Mutating a nanobody against a HEAT repeat protein

The target is a HEAT repeat-containing protein from Parasphingorhabdus halotolerans, possibly just one domain of it: MLDLMMSDSFENRLSGGHPNSLGDTLNVVDDILADQEKLTELIECYDSSDEVVRLRTSNALKRVQLARPSWLLRWTDHLLENIAQIDQASTQWTLAQIFRKMKPDLTDSQYDRAVTILLSNLKHSNDWIVLTQTMETLSSWATRDDGLQKQLKPLLHKHGKDERRSVRNKAEKMLVKLI

The starting nanobody, numbered sequentially along its chain, is: QVQLQESGGGLVAAGGSLRLSCAASGNVFSIYLMGWYRQAPGKERELVASIDSRGSTYYADSVKGRFTISRDNAKNTVYLAMASLKPEDTAVYYCAAMDDDPKYFIPEDIEFMTYWGQGTQVTVSS

Every structure and every effect on binding described here is a computed prediction, not a measurement.

How does T114V rate as a change to the nanobody? It is predicted to be harmful. Thr114, in the binder's CDR3 loop, has no consistent contact with the target, yet with valine there the complex has no reliable modelled pose. The mutation only exchanges a hydroxyl for a methyl group, and the contacts don't explain why that matters. The starting design remains the current lead.

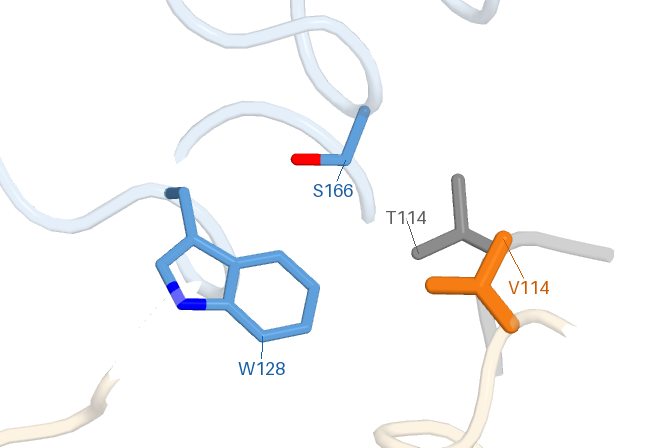
T114V with the target's Trp128 and Ser166, showing the old side chain in gray, the new one in orange and target residues in blue. Throughout, dashed lines are the polar contacts of just the one model drawn; a bond that most other predictions lack is treated as absent in the text.

Would the I106T mutant bind better or worse than the current lead? Far worse, according to the prediction. Ile106 in CDR3 rests against the target's Leu22, Leu55, Arg56 and Asn59, and with threonine no convincing pose emerges. A smaller, more polar side chain probably cannot cover the two leucines as isoleucine does.

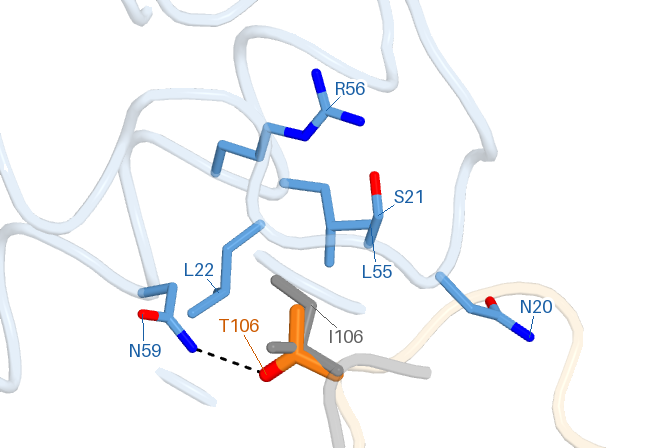
I106T with the target's Leu22, Leu55, Arg56 and Asn59.

Is binding stronger or weaker with F112R? Much weaker, the prediction says. The ring of Phe112, also in CDR3, lies against the target's Trp93, Ile129 and Gln133, while the arginine mutant has no dependable pose. Putting a charge into this largely hydrophobic patch is likely to be costly, so the mutation is dropped.

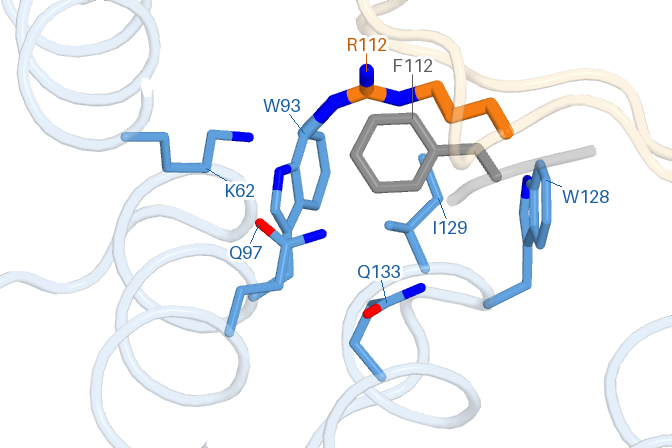
F112R with the target's Trp93, Ile129 and Gln133.

What is the verdict on D101E+Y104L? It is predicted to be highly beneficial. In CDR3, Asp101 only grazes the target's Trp128, whereas Glu101 makes a backbone hydrogen bond with it. Tyr104 sits against the target's Pro19 and Glu51 and hydrogen bonds to the latter. Leu104 gives up that bond but keeps both neighbors and adds Val52 and Leu55, which suggests that a branched hydrocarbon suits this helical surface. The binder's Tyr58 also picks up the target's Ser21. The two mutations arrive together, so neither can claim the gain alone, and both go into the new lead.

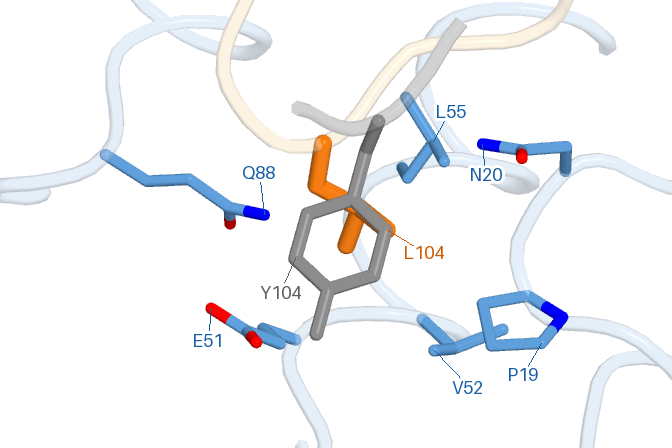
Y104L with the target's Pro19, Glu51, Val52 and Leu55.

Does E108I bind better or worse than the current lead? It is expected to bind worse. Glu108 in CDR3 leans on the target's Leu22, and isoleucine, though more hydrophobic, finds no lasting contact. The binder's Phe105 and Ile106 gain contacts with the target's Asn20, and Ile106 with Trp93, but Leu104 comes away from Glu51, Val52 and Leu55. The loop seems to shift at the expense of a useful patch, and Glu108 stays.

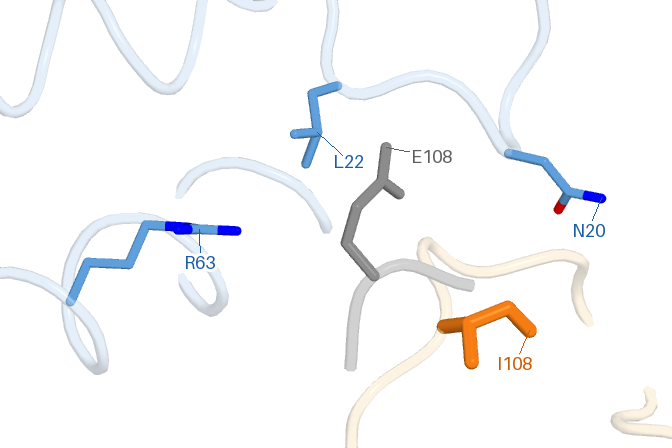
E108I with the target's Asn20, Leu22 and Arg63.

Stronger or weaker: which word fits Y58F+K103L? Neither, as predicted binding is about equal. In CDR2, Phe58 keeps the tyrosine's contact with the target's Ser21 and adds Asn20. In CDR3, Lys103 has no regular partner and Leu103 merely brushes the target's Asp127, while the binder's Leu104 loses Val52. These small changes may simply offset one another, and neither mutation is kept.

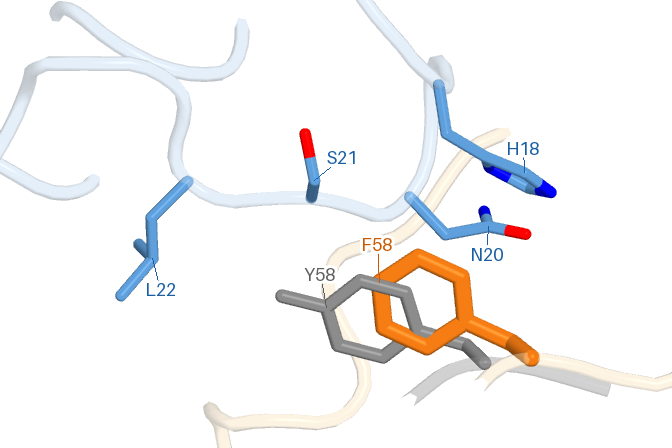
Y58F with the target's His18, Asn20, Ser21 and Leu22.

How should we rate D99E+D100G? The prediction marks it as very harmful. In CDR3, Asp99 forms a salt bridge with the target's Arg165, which the longer Glu99 only rests against. Asp100 packs against the target's Trp128 and Arg164, makes a backbone hydrogen bond with Trp128, and bonds to both the side chain and backbone of Ser166. Gly100 retains just a faint touch on Trp128. The binder's Asn27 and Ser30 also lose their bonds to Arg165, and Pro102 leaves Trp128. A whole polar network comes apart, though this mutant can't apportion the damage between its two mutations.

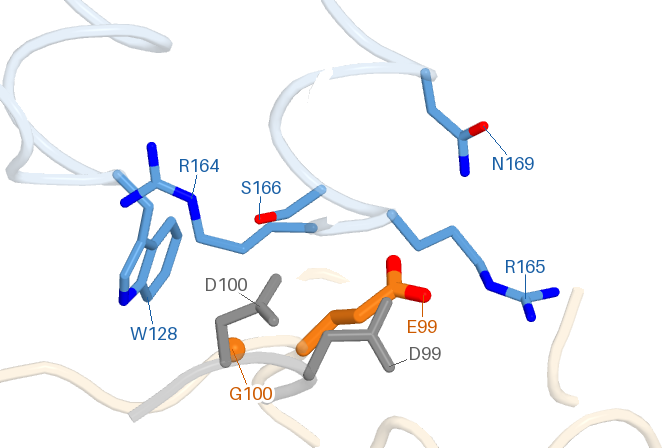
D99E+D100G with the target's Trp128, Arg164, Arg165 and Ser166.

Would S30K bind better or worse than the current lead? Neither; it is predicted to be about the same. Ser30 in CDR1 hydrogen bonds to the target's Arg165, and lysine makes no persistent contact. That bond looks dispensable, perhaps because the arginine has other partners on the binder. The lead keeps its serine.

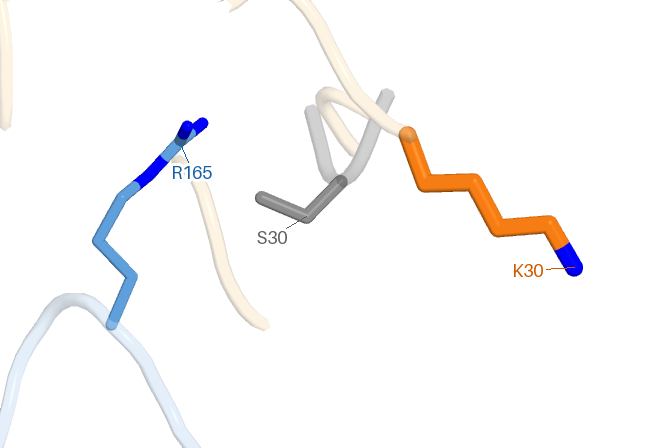
S30K with the target's Arg165.

Does F112L make binding stronger or weaker? Stronger, by the prediction. Leucine keeps the phenylalanine's contacts with the target's Trp93 and Ile129 and lets go of Gln133. The binder's Glu111 now makes a backbone hydrogen bond with Gln133 and Pro102 meets Ile129, while Asp100 loses its bond to the Ser166 backbone and Glu101 its bond to Trp128. Taken with the arginine result, this suggests that the site wants a hydrophobic side chain but needs no ring. F112L joins the lead.

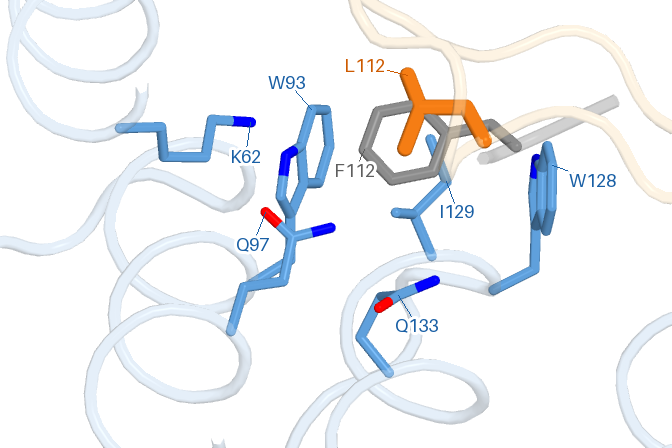
F112L with the target's Trp93, Ile129 and Gln133.

Is P102T beneficial, harmful or neutral? Most likely neutral, on the computed evidence. Threonine touches the target's Ile129 just as this CDR3 proline does. The binder's Glu101 regains its backbone bond with Trp128 and Phe105 reaches the target's Trp93, without a clear payoff. Proline's rigidity seems unnecessary here, but the lead is left as it is.

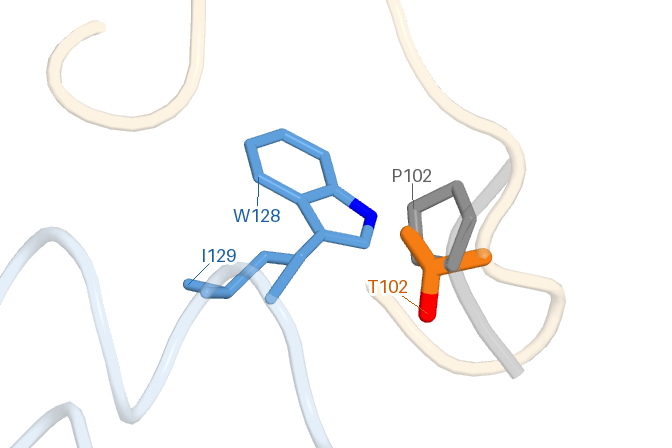
P102T with the target's Trp128 and Ile129.

Would the T114W mutant do better or worse than the current lead? Its predicted binding is worse. Thr114 by now just skims the target's Trp128, and tryptophan packs against it, so the added contact doesn't account for the result. Both a similar-sized and a much larger hydrophobic replacement have fared worse, hinting that the threonine's hydroxyl helps the loop hold its shape. Thr114 stays.

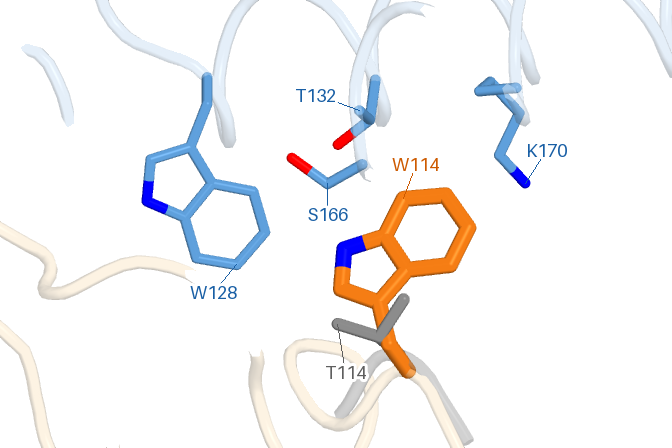
T114W with the target's Trp128, Thr132, Ser166 and Lys170.

Is F105M+Y115D a stronger or a weaker binder? Far weaker, as modelled. In CDR3, Phe105 has a backbone hydrogen bond with the target's Asn20, whereas Met105 lies against Trp93 instead. Tyr115 hydrogen bonds to the target's Arg165, and the shorter Asp115 engages nothing despite its complementary charge. The binder's Pro102 also loses Ile129. New contacts, from the binder's Leu104, Glu111 and Thr114 to the target's Pro19, Arg100 and Trp128 respectively, evidently don't compensate. Either mutation could be responsible, and both are discarded.

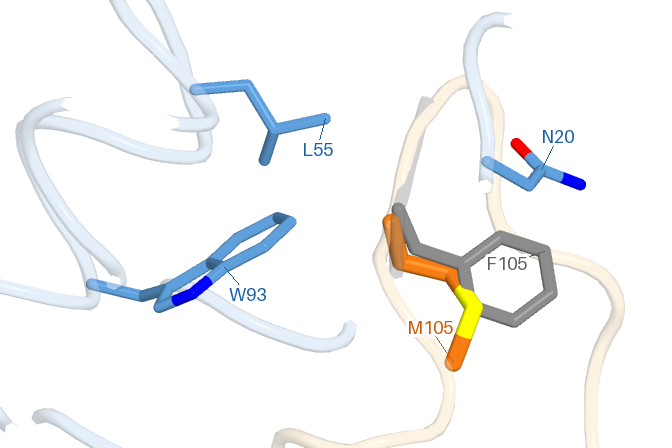
F105M with the target's Asn20, Leu55 and Trp93.

How does I106G rate? It is predicted to be severely harmful. Glycine removes the whole side chain that fits among the target's Leu22, Leu55, Arg56 and Asn59, and no trustworthy pose remains. Threonine had the same effect, so Ile106 looks like a hydrophobic anchor, and it is retained.

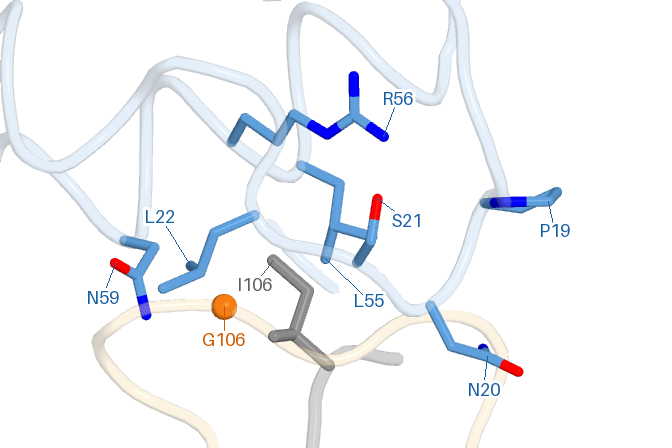
I106G, laid onto the earlier design's pose, with the target's Leu22, Leu55, Arg56 and Asn59.

Would L104F bind better or worse than the current lead? Much worse, going by the prediction. Leu104 contacts the target's Glu51, Val52 and Leu55, but phenylalanine sits against Pro19 and Glu51, much as the original tyrosine did. The binder's Phe105 loses its backbone bond with Asn20, although Glu111 gains a salt bridge with the target's Arg100. Neither aromatic residue reaches Val52 and Leu55, so shape appears to count for more than size. Leu104 stays.

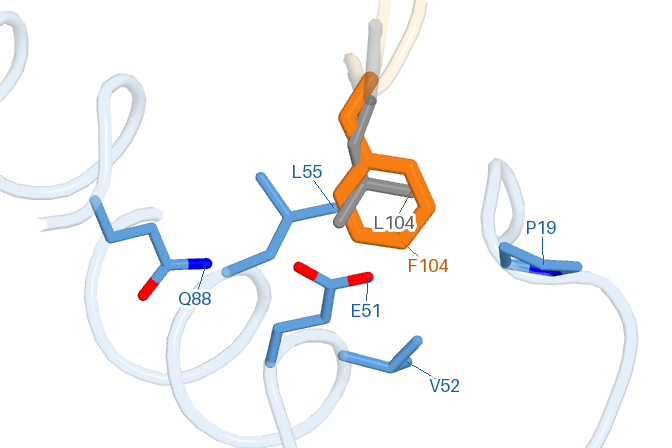
L104F with the target's Pro19, Glu51, Val52 and Leu55.

Which word suits binding with P107F, stronger or weaker? Stronger, in the prediction. Pro107 in CDR3 touches the target's Asn20. Phenylalanine keeps that contact, extends to His18 and forms a backbone-to-backbone hydrogen bond with Asn20, plausibly because it has the amide hydrogen that proline lacks. Elsewhere, the binder's Tyr58 reaches His18, Asp100 recovers its bond to the Ser166 backbone, and framework Glu44 trades contact with the target's Leu66 for a salt bridge with Arg63. The binder's Pro102 and Glu111 lose their contacts with Ile129 and Gln133, respectively. P107F is carried into the lead.

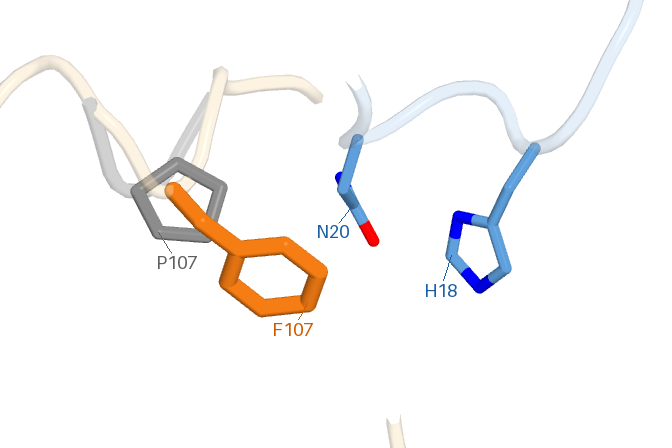
P107F with the target's His18 and Asn20.

What rating does D99Q earn? It is predicted to be neutral. The salt bridge from Asp99 to the target's Arg165 becomes simple packing with glutamine. The binder's Asn27 and Tyr115 lose their bonds to that arginine too, and Tyr58 leaves the target's Ser21. The charge at 99 thus seems optional, which points toward the loss of Asp100 as the likelier problem in D99E+D100G, though D100G is never tried alone. The lead keeps Asp99.

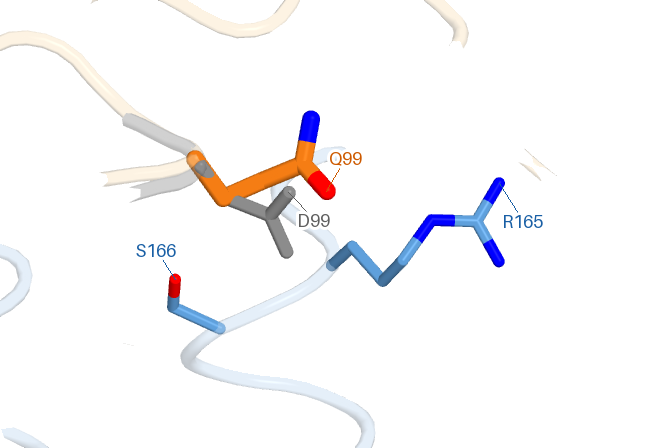
D99Q with the target's Arg165 and Ser166.

The best design overall carries D101E+Y104L+P107F+F112L. It has a confidently modelled interface and is predicted to bind far better than the starting nanobody: QVQLQESGGGLVAAGGSLRLSCAASGNVFSIYLMGWYRQAPGKERELVASIDSRGSTYYADSVKGRFTISRDNAKNTVYLAMASLKPEDTAVYYCAAMDDEPKLFIFEDIELMTYWGQGTQVTVSS

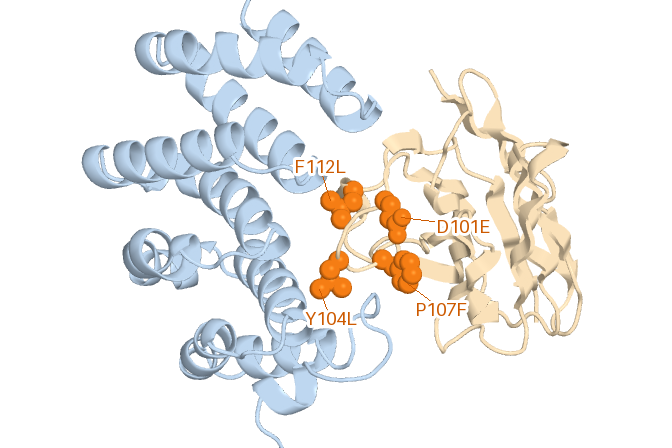
The final complex, with the target in pale blue, the binder in pale orange and the side chains that differ from the start as orange spheres.

For this target, the predictions favor a CDR3 with well-fitted hydrophobic side chains. They favor isoleucine at binder position 106 against the target's Leu22 and Leu55, leucine at 104 against Val52 and Leu55, leucine at 112 near Ile129, and phenylalanine at 107 along the loop carrying His18 and Asn20. Among polar residues, the binder's Asp100 looks worth keeping for its bonds with Trp128 and Ser166, while individual bonds to the target's Arg165 seem more negotiable. The binder's Asp109 and Glu111 pair with the target's Lys62 in the final model, but neither is tested by mutation.

The predictions argue against shrinking binder position 106, putting arginine at 112 or an aromatic ring at 104, and changing Phe105 and Tyr115 together as tried here. They also discourage swapping Glu108 or Thr114 for something greasier, since extra hydrophobic bulk appears to help only where the target has a matching place for it.